# Refining a nanobody against a CdiI immunity protein

The target is a CdiI immunity protein domain-containing protein from Ancalomicrobiaceae.

Target sequence: MKIPPYFQRASEGFYQGALEYGGHTVEDCVGFGVGSVPQSQCPTLLEWLDFLIASPPEVVAEAWSSLRCEYDWEDPEFIRDILRQMRELCAHRVATGGGGMPG

Starting nanobody, numbered sequentially: QVQLVESGGGVVQAGGSLRLSCAASGSISSSDVMAWYRQAPGNVRRLVAAISGSGSLTNYEDSVRGRFTISRDNAENTVSLQMNSLKPEDTAIYYCNVNRTPRGSGGIVSSWGQGTQVTVSS

Structure prediction before any mutation:
């Protein structure tokens, strides 16, 4: 599947060792990745996330497996939960105009 | 409740074409994802193609890529599948599907049509 650059960038919050050694939660990693996406790209990222979240499980799994991500999850429902967290933060950034990174 | 009605199935010779159509009634938003699945005898139901609410994003199973085209008409609340260069392996019941995402990150709500038979004879 063709992966938009802003989706690849959003996934990079899940860097090698972030969960095991970095002391970070999934929510932290979502924040790192989505927070690094340029504000001008957030509306487009939101459209992409809405598509994937509502997609059949095969599409969800294919999209995630197409990323260059150290966390190569395979369960579509687990991946969909990650995408929902990304979507929530992305929608917030769209609505607020992308203020400073939340703490 | 969403109702989905497929049409356009039938019997066609290998190399032929068919166009499936699925009409949706009830509460469907233009942001909802629509898809076609198929189930061959003795097999599980498998994804054929999916299309975003705007129609701008699509996905196809590898075996149909380049032969099948999914399209969507939001004014008519329909999704279509143009099937070209049909092979006997495409013989299956084809199902229309819509997935809706409730506001506020709720789960997915899926609706299915009754299916339409496509038979490709050699």
């Amino acid at each position: 599947m063709k992966i938009p650059p802003y989706f690849q960038r959003a996934s990079e919050g899940f860097y090698q060792g972030a969960l095991e050694y970095g002391g970070h939660t999934v929510e932290d990693c979502v924040g790192f990745g989505v927070g690094s996406v340029p504000q001008s790209q957030c509306p487009t990222l939101l459209e992409w996330l809405d598509f994937l979240i509502a997609s059949p499980p095969e599409v969800v799994a294919e999209a995630w497996s197409s990323l260059r991500c150290e966390y190569d999850w395979e369960d579509p429902e687990f991946i969909r939960d990650i995408l929902r967290q990304m979507r929530e933060l992305c929608a917030h950034r769209v609505a607020t105009g992308g203020g400073g990174m939340p703490g | 409740q969403v109702q989905l009605v497929e049409s356009g199935g039938g019997v066609v010779q290998a190399g032929g074409s068919l166009r499936l159509s699925c009409a949706a009634s009830g509460s469907i938003s233009s942001s909802d994802v629509m898809a076609w699945y198929r189930q061959a005898p003795g097999n599980v139901r498998r994804l054929v193609a999916a299309i975003s609410g705007s129609g701008s994003l699509t996905n196809y199973e590898d075996s149909v890529r380049g032969r099948f085209t999914i399209s969507r008409d939001n004014a008519e609340n329909t999704v279509s599948l143009q099937m070209n260069s049909l092979k006997p392996e495409d013989t299956a019941i084809y199902y229309c599907n819509v997935n809706r995402t409730p506001r506020g990150s709720g789960g997915i709500v899926s609706s299915w049509g009754q299916g339409t038979q496509v038979t490709v004879s050699s």

All structures and binding effects described here are computed predictions, not measurements.

## Trial 1: S56K and L57F

Introduced into the starting design, our first reference, S56K and L57F produce a predicted gain in binding. Both sit in the binder's CDR2 loop. L57 rests against target W48 and F51, and F57 keeps both while adding E47. K56 only grazes target T44 and E47, much as serine grazed E47.

An aromatic ring plausibly suits this aromatic patch, and lysine complements the nearby glutamate, but neither replacement can be credited alone. Both enter the new reference.

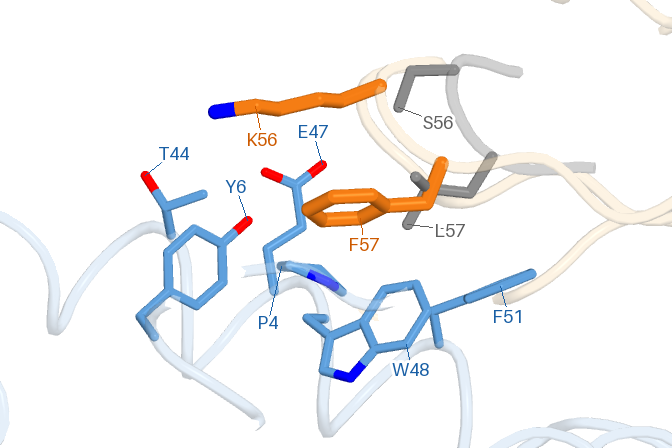
L57F and S56K near target T44, E47, W48 and F51, with old side chains gray, new ones orange and target residues blue. Dashes in these pictures mark polar contacts in a single prediction; the discussion ignores those that don't recur across predictions.

## Trial 2: S52T

The prediction places S52T far below the reference. This CDR2 position contacts target F51 with either side chain, but the binder's S54 loses its hydrogen bond to target E47. Threonine's extra methyl group may unsettle a closely fitted loop, so S52 stays.

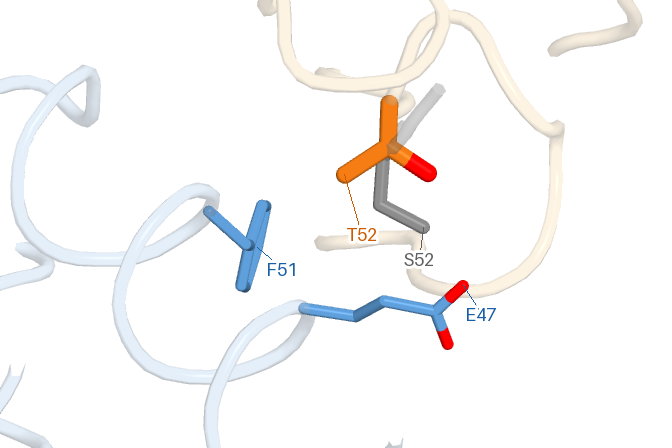
S52T beside target E47 and F51.

## Trial 3: G106E

With G106E, predicted binding stays about where it was. In CDR3, G106 makes a backbone hydrogen bond to target R84, whereas glutamate merely brushes that arginine. The opposite charges form no salt bridge, though a loose attraction might offset the lost bond. The reference keeps glycine.

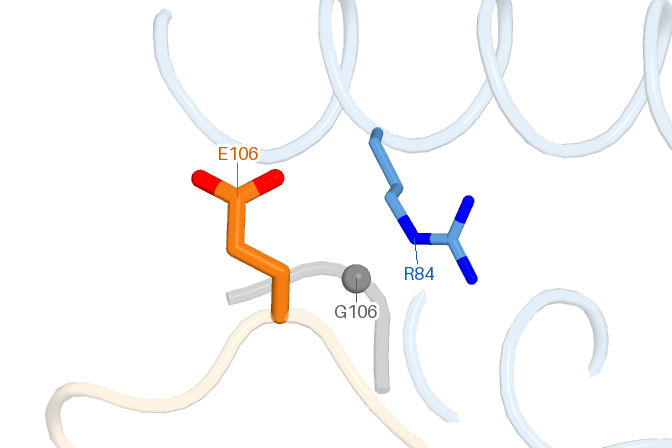
G106E beside target R84.

## Trial 4: V33I

According to the prediction, the V33I variant binds far worse than the reference. Both side chains at this CDR1 position lie against target F51 and A54, and binder I108 even gains contact with A54. The contacts do not explain the drop, and V33 remains.

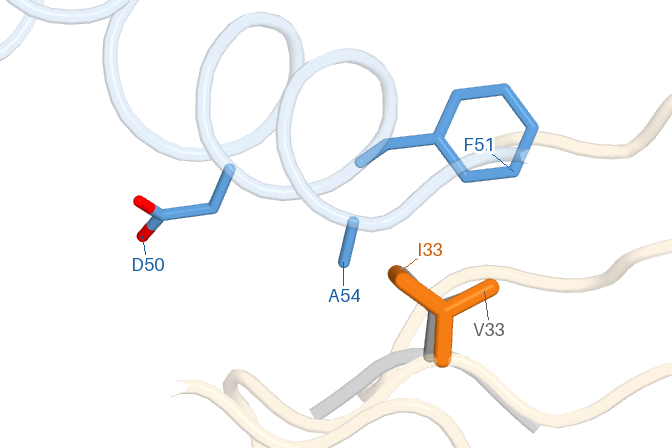
V33I with target D50, F51 and A54.

## Trial 5: K56T

Carrying K56T, the binder is expected to bind worse than the reference. Lysine skims target T44 and E47, while threonine skims only E47. Binder S52 gains a hydrogen bond to that glutamate, but it does not compensate. A long, positive side chain may be useful here even without close contact, and K56 is kept.

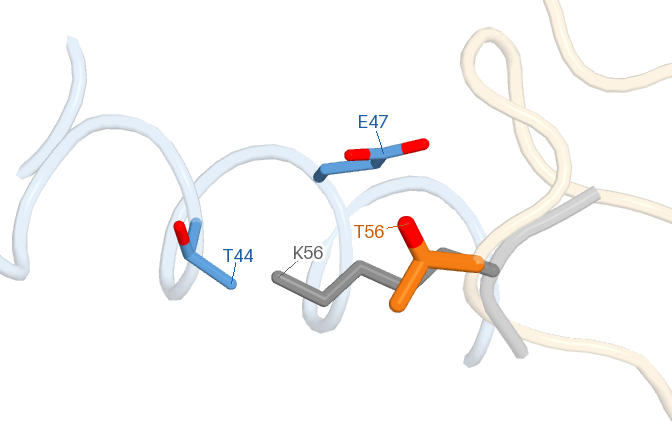
K56T near target T44 and E47.

## Trial 6: F57W

Introducing F57W produces essentially no net change in modelled binding. Tryptophan holds on to target W48 and F51 but gives up E47, while binder I108 picks up target A54. The patch seems to accept a larger ring without rewarding it, so the reference retains F57.

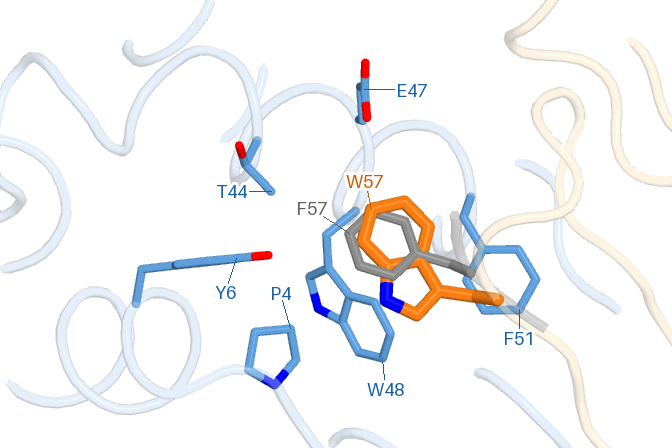
F57W against target E47, W48 and F51.

## Trial 7: F57K

The calculation puts F57K far below the reference. Phenylalanine lay against target E47, W48 and F51, but the lysine variant cannot be placed reliably, so its contacts are unknown. A flexible, charged chain is probably a poor substitute for a ring on this largely nonpolar surface. The replacement is dropped.

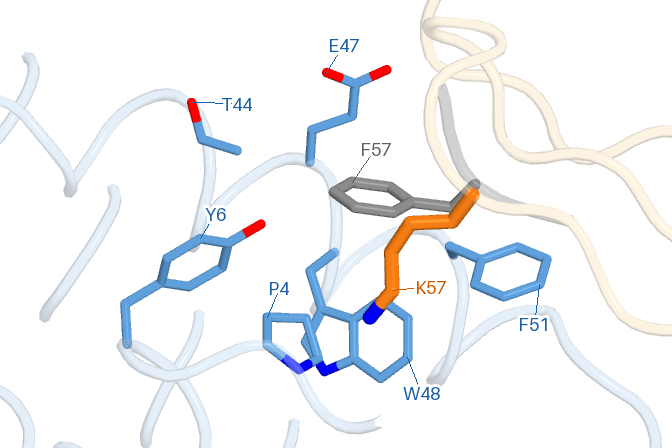
F57K laid onto the earlier design's pose, near target E47, W48 and F51.

## Trial 8: I108Y

With I108Y, computed binding goes down. This CDR3 residue leans on target R80 both before and after, so the larger, more polar tyrosine finds no new partner. The contacts offer no clear cause for the loss, and I108 stays.

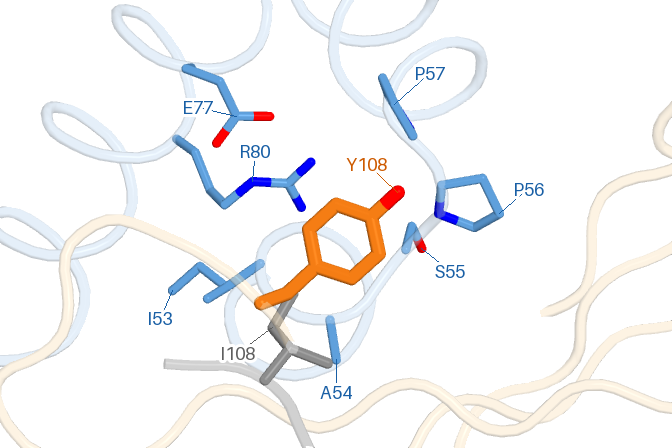
I108Y near target I53, A54 and R80.

## Trial 9: K56E and I108R

The variant with K56E and I108R is predicted to bind far worse than the reference. Each replacement puts like charges together: binder E56 near target E47, and binder R108 near target R80, where isoleucine used to rest. R108 does contact target A54 and hydrogen bonds to its backbone, but binder N99 loses its own bond to that backbone.

Repulsion is a likely cause, though the blame cannot be divided between the two replacements. Neither is kept.

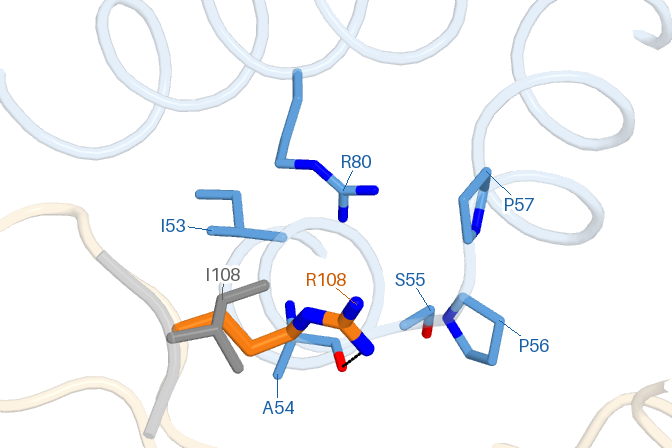
I108R near target A54 and R80.

## Trial 10: F57M

Carrying F57M, the nanobody binds worse than the reference in the prediction. Methionine reaches the same target residues, E47, W48 and F51. The difference may lie in how it meets them, since a flexible chain lacks the broad, rigid face of a ring. F57 remains.

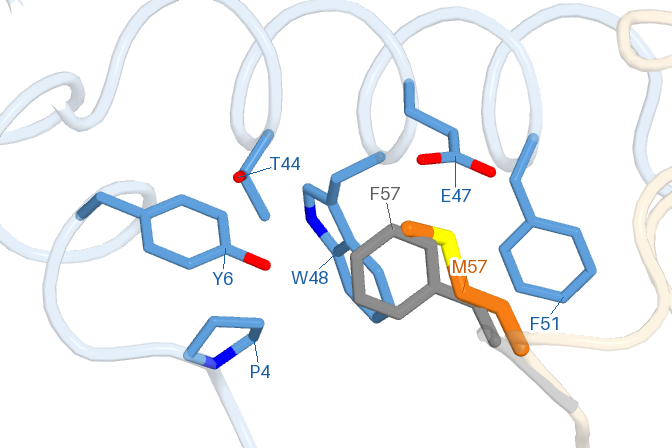
F57M against target E47, W48 and F51.

## Trial 11: V33A and G106H

Introduced together, V33A and G106H produce a large predicted loss in binding. In the reference, V33 touches target F51 and A54, and the G106 backbone bonds to target R84. The variant has no dependable pose to compare. Alanine might leave a gap and histidine might strain CDR3, but their effects cannot be separated. Both are discarded.

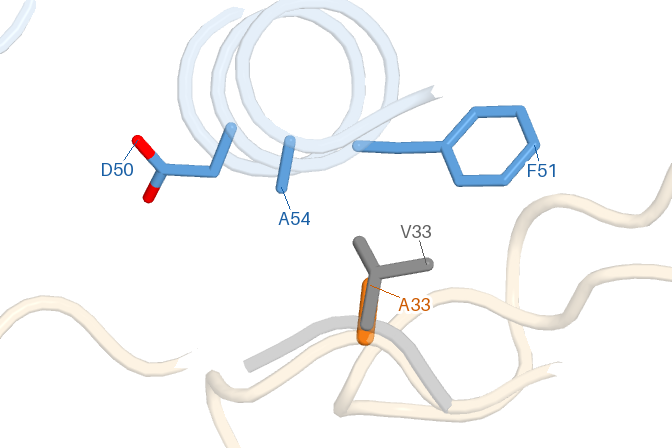
V33A laid onto the earlier design's pose, near target D50, F51 and A54.

## Trial 12: G55S

Modelling places G55S below the reference. Neither residue at this CDR2 position makes lasting contact with the target, yet binder N59 loses touch with target V59. Glycine allows backbone shapes that are costly for other residues, so the effect may come through the loop's conformation. G55 is retained.

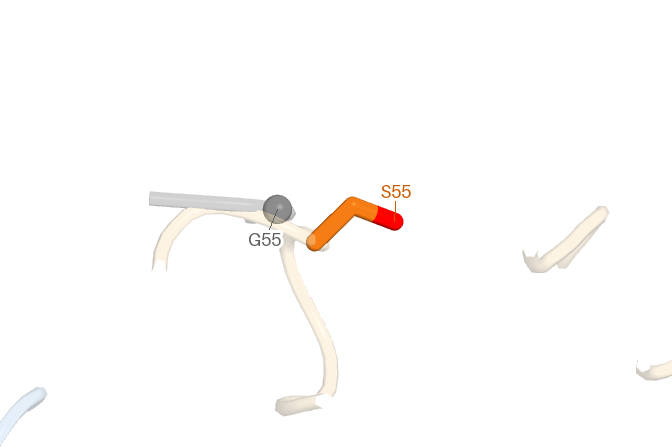
G55S, with no target residue close enough to be drawn.

## Trial 13: V33M

With V33M, predicted binding falls. Methionine keeps valine's contacts with target F51 and A54 and extends to target S55. Elsewhere in the binder, S52 gains a hydrogen bond to target E47 and I108 meets target A54, while N59 parts from target V59. As with isoleucine, extra bulk does not pay, suggesting a site sized for valine. V33 stays.

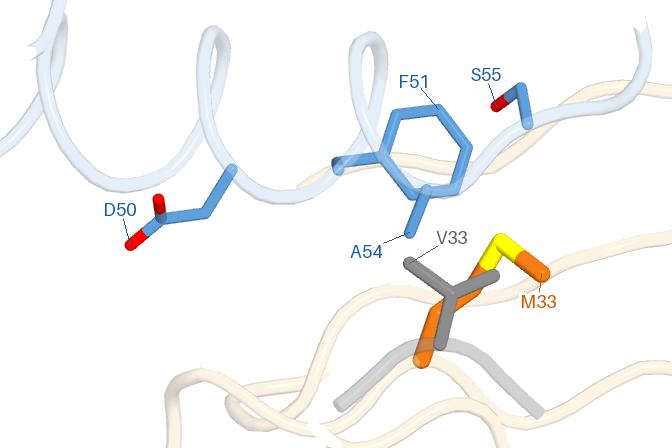
V33M with target D50, F51, A54 and S55.

## Trial 14: F57I

According to the prediction, the F57I variant binds worse than the reference. Isoleucine still touches target E47, W48 and F51. Alongside the methionine and tryptophan results, this suggests that the patch prefers an aromatic ring to a merely hydrophobic chain. The reference is unchanged.

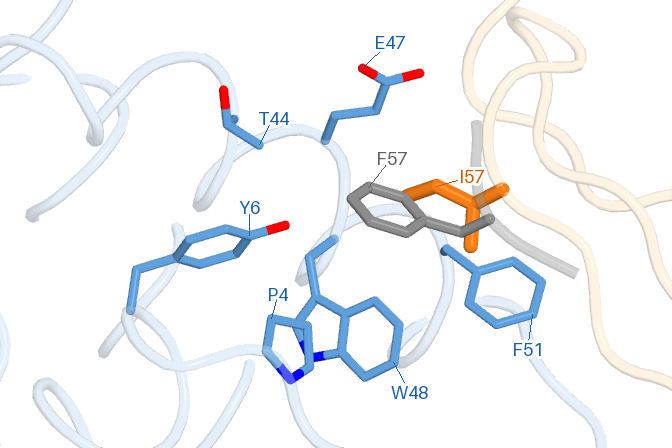
F57I against target E47, W48 and F51.

## Trial 15: T101V

Carrying T101V, the binder is predicted to bind better than the reference. In CDR3, threonine only grazes target I53 and A54, whereas valine settles against A54. Swapping a hydroxyl for a methyl preserves the shape and probably suits this nonpolar spot better. The gain comes despite binder S54 losing its hydrogen bond to target E47, and V101 joins the reference.

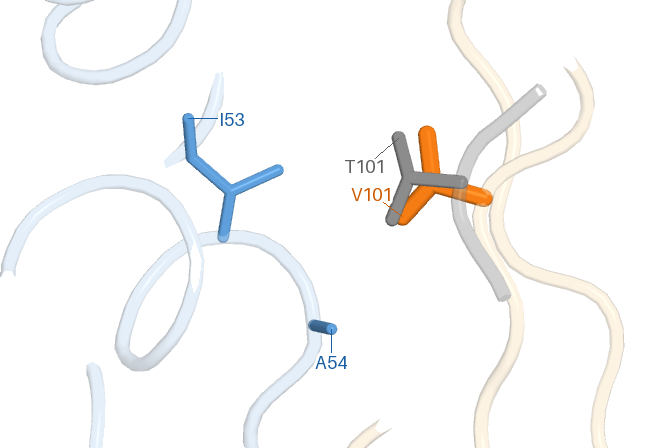
T101V beside target I53 and A54.

## Trial 16: A50M

Introduced into this new reference, A50M produces a gain in computed binding. The small CDR2 alanine hardly reaches target P56, while methionine lies against target F51 and S55, apparently filling unused space.

Nearby, binder S52 now presses against target E47 and hydrogen bonds to it, and the binder's S54 backbone bonds to it too. In exchange, K56 loses a salt bridge it made to E47 in the reference, and binder V33 and N59 lose contact with target S55 and V59, respectively. M50 is carried forward.

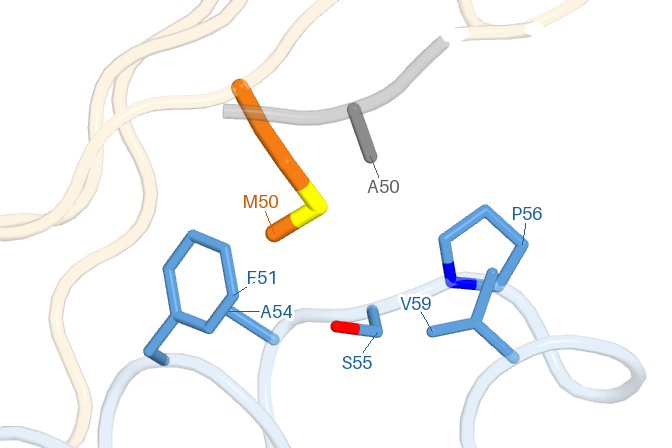
A50M near target F51, S55, P56 and V59.

## The design with A50M, S56K, L57F and T101V

The best design overall combines these four replacements and is predicted to bind far better than the start, with a confidently modelled interface.

Final sequence: QVQLVESGGGVVQAGGSLRLSCAASGSISSSDVMAWYRQAPGNVRRLVAMISGSGKFTNYEDSVRGRFTISRDNAENTVSLQMNSLKPEDTAIYYCNVNRVPRGSGGIVSSWGQGTQVTVSS

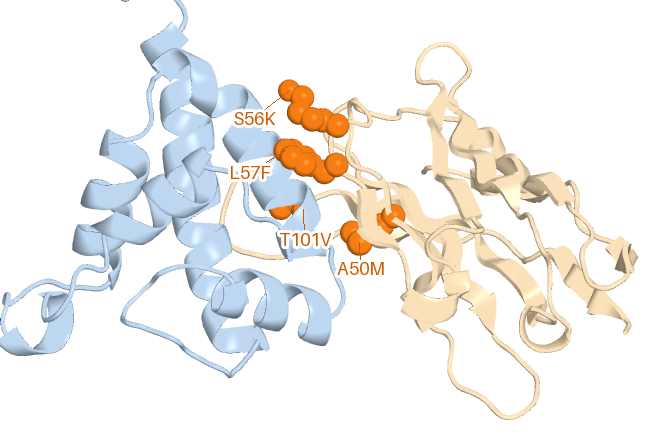
The final complex, with the target pale blue, the binder pale orange and side chains that differ from the start as orange spheres.

## What this target wants from a binder

The predictions favor close nonpolar packing along the target helix bearing W48, F51, I53 and A54. On the binder, that means an aromatic ring at 57, valine at 33, methionine at 50 and valine at 101, with isoleucine preferred to tyrosine at 108.

Polar contacts flank this core. In the final model, binder S52, G53 and S54 hydrogen bond to target E47, and K56 to target T44. The backbones of binder V101, G104 and G106 bond to target R87, E88 and R84, respectively.

The predictions argue against non-aromatic residues at binder position 57, larger ones at 33, and even small additions at S52 or G55. Like charges beside target E47 and R80 also look unfavorable, although they were only tried together.